The target was a nuclear transport factor 2 family protein from Sphingomonas, possibly a single domain of it: MHRIPAALLILTPLIPVAAQTPTVPDLAELRGAADAFRIAQERGDKAELERLLAPDFLFVRASGRVGDRREFIDGFTAPGIKLDPIRVSDPLLIRVSAEVAIVGGEAWLRGTQNGAALAQHYRFNDTFARRGGRWQVVYTQITPLPL

The starting binder was a nanobody (VHH): QVQLVETGGGLVQPGGSLRLSCTASGFTFNRYGMNWVRQAPGKGLEWLSGILAGGNITYYADSVKGRFTISRDNAKNTLYLQMNSLQPDDTAVYFCAKELNDLFSFVGGVGGFDYWGQGTQVTVSS

A model of the two together, with the target as the first chain:
């Protein structure tokens, strides 16, 4: 009769803490949201702007004046505005940290309001937050550049 | 009611300087871009310069860049145009104008302004 002595082995399971690095699908979803935001501005699409803008959205105009979500939507949906497709720089400047992303670049905006010419050249910084499983715009700031 | 009143025009010799003022009332001055436009005798309106509501960003037509300086004092509801190195072809009525929209910039034309002053005459002659 061989009795094997029971050795108590306390094994602490080694659970690796995986760092979450953004995957290509995560960047594609962010780029899709950024494109939708640009297109919604081009078209004055109120429903799409309401979907993309966070309830707490703020923006800084070329003048430096801070506006809210209502002012942004009202500005792009004002009667008589007709914008050309907004040309943006390529590549965009993208930074992602957890649930927050910055999408930046240069933009060239042209169009009319009631026949009067509009033109802006600017650098933008759009800040997105991932809320409820989707990217929403929480902040936009532009720096005006010479035309 | 919106009012814009230009002052500071007059007769000046070639190479001289003038400072125009435009006093604004009847709207929230610091929310809107402001502009200077001139009309020479027998000519159309010529946009000269614009300034954003905050006062830190300025635009100039090529014809006046380097000679004219736009500025604003939001505490005094006043727009300024400093004009240096004046020449006979700067002779015109000078108007200040309020931008109609506080979201977009209106540059290179005069169609984006909803209120204008009555103008001040500038005459540059020997």
């Amino acid at each position: 009769m061989h009795r094997i002595p029971a050795a108590l082995l306390i094994l602490t399971p080694l659970i690796p803490v995986a760092a979450q690095t953004p995957t290509v699908p995560d960047l594609a979803e962010l780029r899709g949201a950024a494109d939708a935001f640009r297109i919604a501005q081009e078209r004055g699409d109120k429903a799409e702007l309401e979907r993309l803008l966070a309830p707490d959205f703020l923006f800084v105009r070329a003048s430096g004046r801070v506006g809210d979500r209502r002012e942004f939507i009202d500005g792009f949906t004002a009667p008589g505005i007709k914008l050309d497709p907004i040309r943006v720089s390529d590549p965009l400047l993208i930074r992602v940290s957890a649930e927050v992303a910055i999408v930046g670049g240069e933009a060239w905006l042209r169009g009319t309001q009631n026949g009067a010419a509009l033109a802006q050249h600017y650098r933008f910084n759009d800040t997105f937050a991932r809320r409820g499983g989707r990217w929403q715009v929480v902040y936009t700031q532009i720096t005006p550049l010479p035309l | 009611q919106v009012q814009l009143v230009e002052t500071g025009g007059g007769l000046v010799q070639p190479g001289g300087s003038l400072r125009l003022s435009c006093t604004a009332s009847g709207f929230t001055f610091n929310r809107y871009g402001m502009n200077w436009v001139r009309q020479a005798p027998g000519k159309g309106l010529e946009w000269l310069s614009g300034i954003l509501a905050g006062g830190n960003i300025t635009y100039y037509a090529d014809s006046v860049k380097g000679r004219f300086t736009i500025s604003r004092d939001n505490a005094k509801n006043t727009l300024y145009l400093q004009m240096n190195s004046l020449q006979p072809d700067d002779t015109a009525v000078y108007f200040c104008a309020k931008e109609l929209n506080d979201l977009f910039s209106f540059v290179g034309g005069v169609g984006g302004f909803d209120y204008w002053g009555q103008g001040t005459q500038v005459t540059v002659s020997s």

Residues are numbered sequentially along each chain, not by an antibody scheme. The site included the target's helical residues E71, F72, G75 and F76, and strand residues ranging from hydrophobic F59, I81 and L109 to positively charged R61 and R65. It also took in Q113, the strand from A116 to Q120, S63 in a loop, and the tail from P144 to L147.

The starting nanobody engaged this surface mainly through CDR3, its third binding loop, while CDR1 lay against target R65 and CDR2 reached A62 and P144. All structures and outcomes here reflect how a prediction model saw the interface, and none was measured in a laboratory. Each mutant was built on the working design, the best one up to that point.

## Mutant 1: G54N/L103I/F106W

Combining G54N in CDR2 with L103I/F106W in CDR3 left predicted binding about the same. Binder G54 had only grazed target S63, whereas N54 rested against it and hydrogen-bonded to its backbone. I103 kept the leucine's contacts with target F59, G75 and F76 and added a backbone hydrogen bond to Q120. W106 stayed on target A116 and L118 but lost Q113, and binder D102 gained packing against target R61.

Gains and losses may have cancelled, or each may have mattered little. The starting sequence remained the working design.

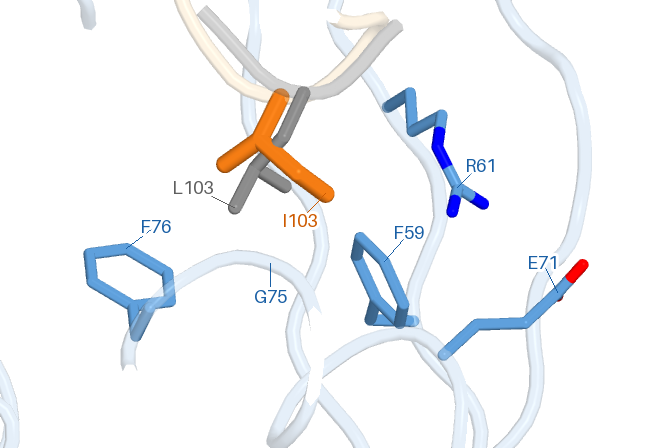
L103I is shown near target F59, R61, G75 and F76, with the old side chain in gray, the new one in orange and target residues in blue. Each close-up shows one of several predicted models, with close polar atoms joined by dashes; the text counts only contacts that most of the models share.

## Mutant 2: L103F

L103F in CDR3 was predicted to bind more tightly. Like the leucine, the phenylalanine lay against target F59, G75 and F76, but it also reached F72. Elsewhere, binder A53 gained contact with target S63, and binder V107 lost contact with target L147.

A larger, flat ring plausibly filled this aromatic patch better, especially beside a glycine, which leaves the helix backbone exposed. L103F was carried forward.

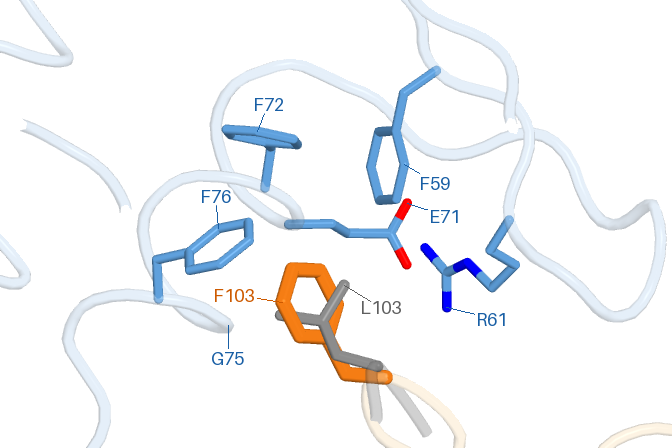
L103F is shown among target F59, F72, G75 and F76.

## Mutant 3: R31K/N101F/S105D

R31K/N101F/S105D, spanning CDR1 and CDR3, came out far behind in the prediction. In the working design, binder R31 lay against target R65, and binder N101 hydrogen-bonded to target Q113. Binder S105 paired its backbone with that of target A119 and touched Q120.

The mutant could not be placed reliably, so its contacts were unknown. Phenylalanine lacks asparagine's hydrogen-bonding side chain, and aspartate introduces a charge, but no single substitution could be blamed. None was kept.

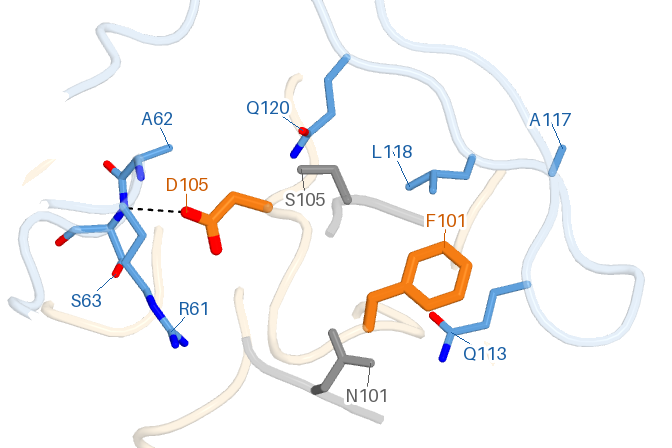
S105D and N101F are shown with target R61, Q113, L118 and Q120.

## Mutant 4: R31Y

R31Y in CDR1 made a far better predicted binder. The binder's arginine had rested against target R65, putting like charges close together. Tyrosine kept the contact without the charge. Binder D102 and S105 also gained backbone hydrogen bonds to target R61 and Q120, respectively, while binder F106 lost contact with target Q113.

Relief of repulsion was a likely contributor, and an aromatic ring is also a good partner for arginine's flat, charged end. R31Y joined L103F in the working design.

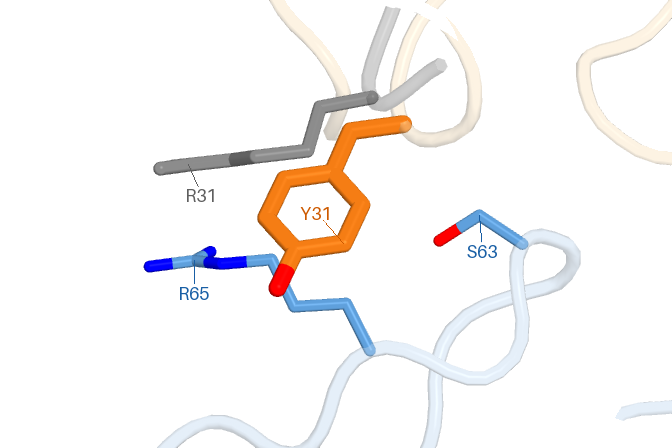
R31Y is shown beside target S63 and R65.

## Mutant 5: F104S

The CDR3 substitution F104S was computed to be strongly unfavorable. Binder F104 had nestled among target F76, I81, L109 and L118, a hydrophobic cluster linking helix and strands. With serine there, the prediction settled on no dependable arrangement of the complex.

A small, polar side chain would leave that cluster largely uncovered, which suggested that F104 served as an anchor. The working design retained it.

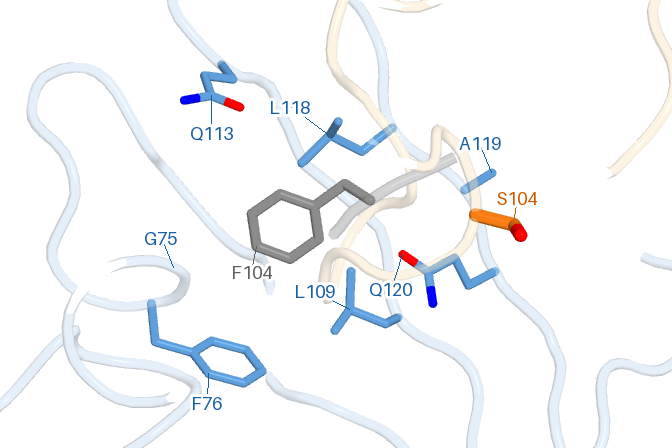
F104S, laid onto the earlier design's pose, is shown with target F76, L109 and L118.

## Mutant 6: Y31N/L52V/G111L

With a substitution in each of CDR1, CDR2 and CDR3, Y31N/L52V/G111L was predicted to bind much more weakly. Beforehand, binder Y31 had contacted target R65, binder L52 had met target P144, and binder G111 had just brushed target A116.

The mutant's position on the target was uncertain. Shorter side chains at 31 and 52 may have given up packing, or leucine may have hindered a loop shape that glycine allowed. These possibilities could not be separated, and the working design was unchanged.

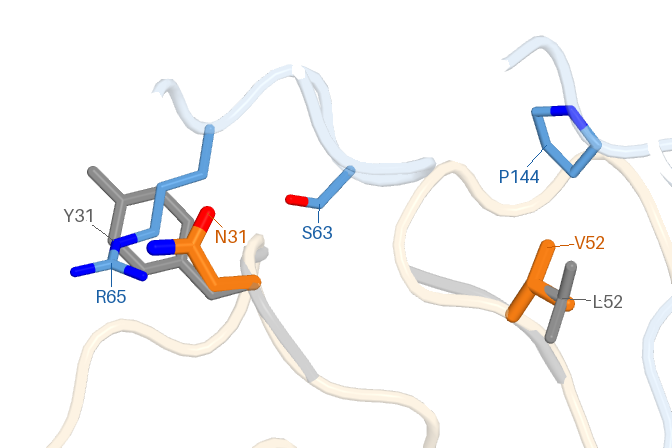
L52V and Y31N, overlaid on the earlier design's pose, are shown with target S63, R65 and P144.

## Mutant 7: D102S/F104L/G111S

D102S/F104L/G111S, all in CDR3, gave a much poorer predicted binder. Binder D102 had formed salt bridges with target R61 and R65, which neutral serine cannot do. Leucine at 104 offered less surface than phenylalanine to the cluster around target L109, and serine at 111 replaced a glycine at the fringe of target A116.

No trustworthy binding geometry emerged. Lost charge pairing and reduced hydrophobic bulk were both reasonable explanations, though neither was isolated. The mutant was set aside.

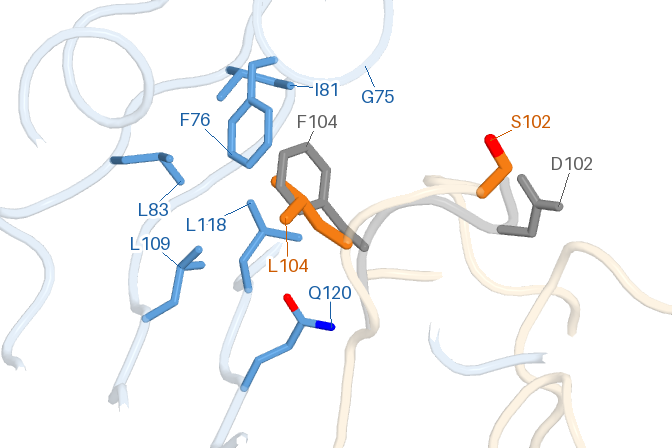
F104L and D102S are shown with target F76, I81, L109 and L118.

## Mutant 8: N30R/S105T/G109T

N30R in CDR1, together with S105T/G109T in CDR3, came out ahead in the prediction. Binder R30, like the asparagine before it, only skimmed target S63. T105 preserved the serine's backbone pairing with target A119, along with its packing and backbone hydrogen bond to Q120. T109 leaned on target A116, where glycine had made no lasting contact, and binder F106 regained target Q113.

The added packing may have helped, as may threonine's preference for an extended backbone at 105. The credit belonged to the set, and all three substitutions entered the working design.

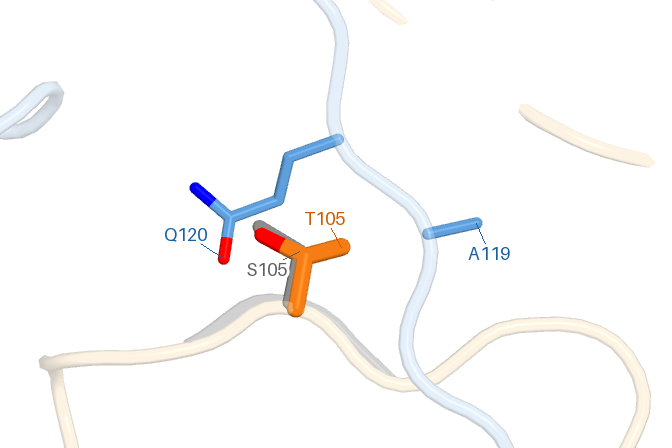
S105T is shown next to target A119 and Q120.

## Mutant 9: Y31L/I57R/T105D

Y31L/I57R/T105D, which altered all three binding loops, was predicted to bind far worse. It removed the binder's ring beside target R65 and put a positive charge at 57, where isoleucine had lain along nonpolar target P144, L145 and P146. It also placed a negative charge where binder T105 had met target A119 and Q120.

The modelled complex was too uncertain to show new contacts. Aspartate at 105 was shared with mutant 3, but both times it had company, so the cause stayed open. Nothing was carried forward.

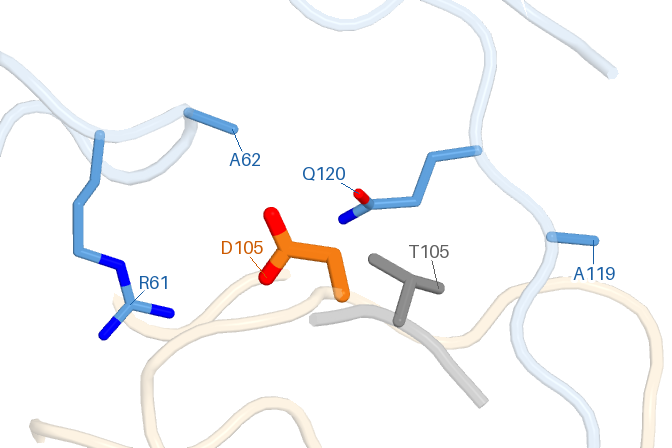
T105D is shown with target R61, A62, A119 and Q120.

## Mutant 10: Y31K/D102L/G112M

Y31K in CDR1 with D102L/G112M in CDR3 was computed to be highly unfavorable. Lysine returned a positive charge to the binder position beside target R65, while leucine removed the negative charge that had paired with target R61 and R65. Methionine added bulk where binder G112 had scarcely met target A116.

A poorer electrostatic match was a plausible reading, although there was no reliable placement to check it against. The working design stood.

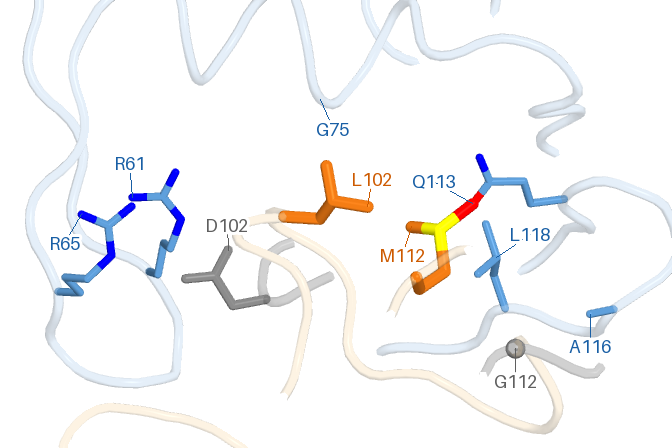
D102L and G112M are shown with target R61, R65, Q113 and A116.

## Mutant 11: T105D

On its own, T105D in CDR3 fell far behind in the prediction. Threonine had held to target A119 and Q120, but aspartate made no consistent contact. The losses spread: binder V107 gave up its backbone pairing with target A117 and its packing on A119, and binder L52 left target P144.

Serine and threonine, both small and neutral, had supported the pairing along this strand. Aspartate probably disrupted it because a charge is costly to remove from water without a partner. This substitution could also have sufficed to explain mutants 3 and 9, although that did not clear their other changes. T105 stayed.

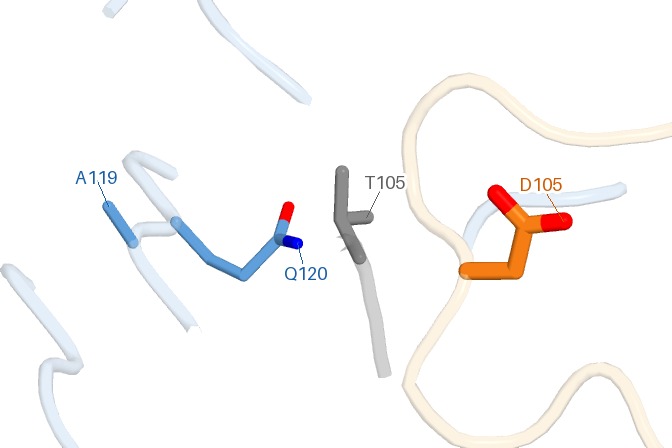
T105D is shown beside target A119 and Q120.

## Mutant 12: F106L

The CDR3 mutant F106L was predicted to bind much more weakly. Phenylalanine had spanned target Q113, A116 and L118, whereas leucine reached only A116 and L118. Neighboring binder T105 also lost its backbone hydrogen bond to target Q120.

Losing Q113 was probably not the whole explanation, since that contact also disappeared in mutants 1 and 4 with no net penalty. Both had an aromatic residue at 106, so a broad ring may have helped seat the loop. F106 was retained.

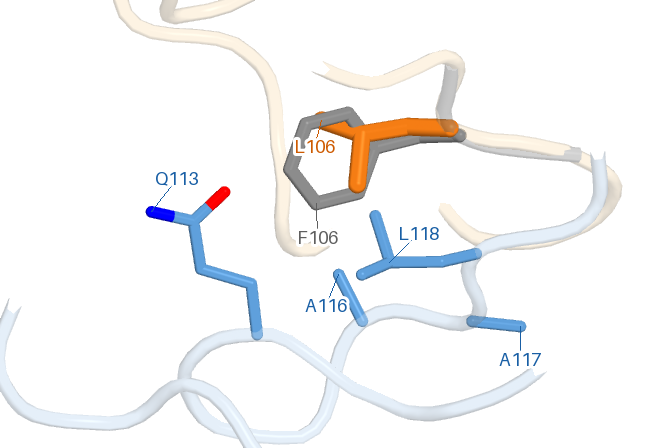
F106L is shown against target Q113, A116, A117 and L118.

## Mutant 13: G111D

G111D in CDR3 came out about level with the working design in the prediction. Aspartate settled against target A116, which glycine had only brushed, while binder T109 lost its own contact with A116.

One contact apparently replaced another, at an edge where the charge could probably remain in water. Glycine was thus not essential at 111, but the substitution offered no clear gain and was not adopted.

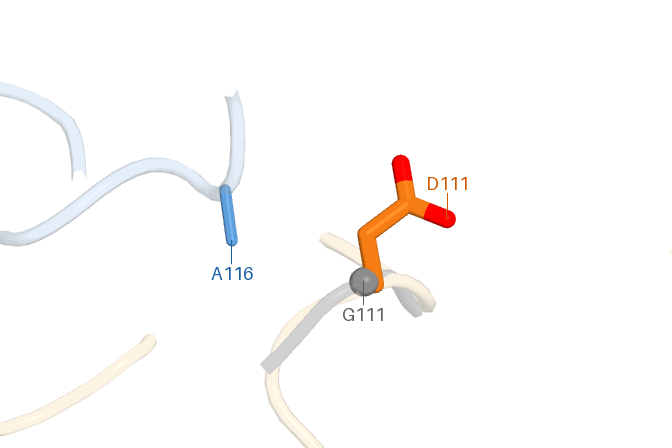
G111D is shown beside target A116.

## Mutant 14: N101Y

N101Y in CDR3 produced a far poorer predicted binder. Binder N101 had hydrogen-bonded to target Q113, and with tyrosine the nanobody had no well-defined position on the target.

Tyrosine can form hydrogen bonds too, but its hydroxyl sits at the far end of a bulky ring. The position probably suited a compact polar group, a reading consistent with N101F in mutant 3. The working design kept N101.

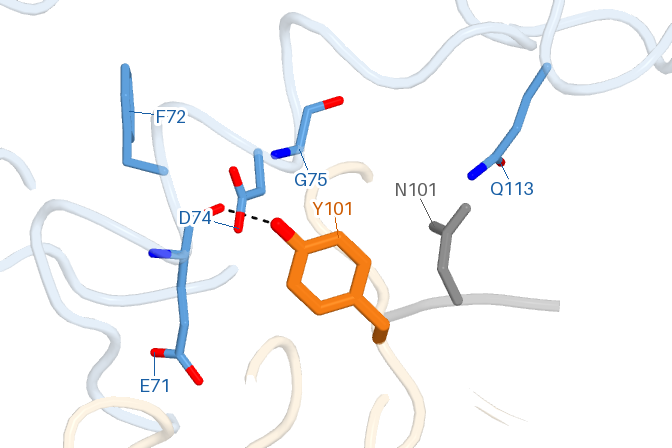
N101Y is shown with target E71, F72, D74, G75 and Q113.

## Mutant 15: F106M

With F106M in CDR3, the nanobody was predicted to bind far worse. Methionine kept target Q113 and L118 but lost A116, and binder T105 again lost its backbone hydrogen bond to target Q120.

Leucine and methionine each covered only part of the phenylalanine's footprint, and both cost the same neighboring bond. Hydrophobicity alone therefore seemed insufficient without the ring's shape. F106M was not kept.

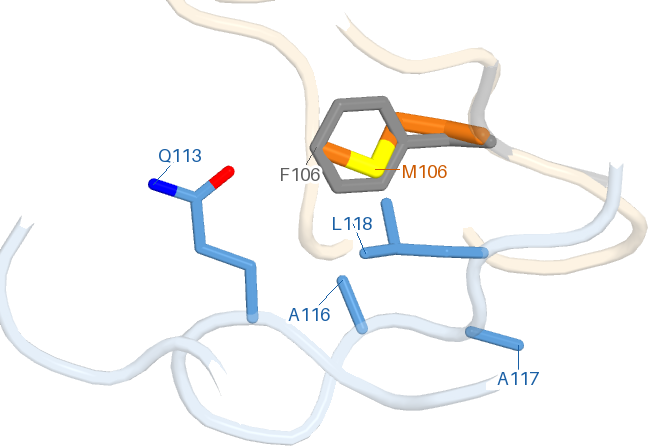
F106M is shown against target Q113, A116, A117 and L118.

## The overall best design

Mutant 8 ranked highest and was predicted to bind far better than the start, from which it differed by N30R/R31Y/L103F/S105T/G109T.

Its sequence was: QVQLVETGGGLVQPGGSLRLSCTASGFTFRYYGMNWVRQAPGKGLEWLSGILAGGNITYYADSVKGRFTISRDNAKNTLYLQMNSLQPDDTAVYFCAKELNDFFTFVGTVGGFDYWGQGTQVTVSS

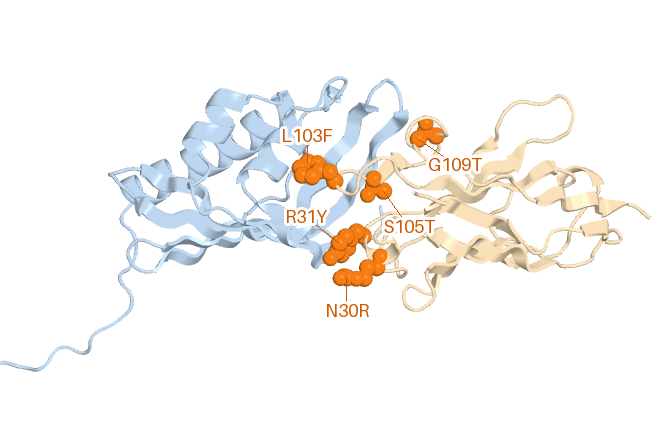
The whole final complex is shown with the target in pale blue, the binder in pale orange and the side chains that differ from the start as orange spheres.

## What this target wants from a binder

The predictions favored an interface carried by binder residues 101 to 107. Aromatic rings suited its hydrophobic surfaces: F103 on target F59, F72, G75 and F76; F104 among F76, I81, L109 and L118; and F106 across Q113, A116 and L118. Around them, the favored binder had compact, polar N101 facing target Q113, and small, neutral T105 joining V107 in backbone pairing with target A119 and A117. Acidic D102 matched target R61 and R65, although it was never changed alone.

Outside CDR3, the predictions strongly preferred tyrosine to arginine at binder position 31, beside target R65. Hydrophobic L52, I57 and Y59 covered the target's tail, but their individual contributions were untested, as were those of R30 and T109.

The predictions argued against a positive charge at binder position 31, a bulky ring at 101, a small polar residue at 104, aspartate at 105, and a nonaromatic replacement at 106.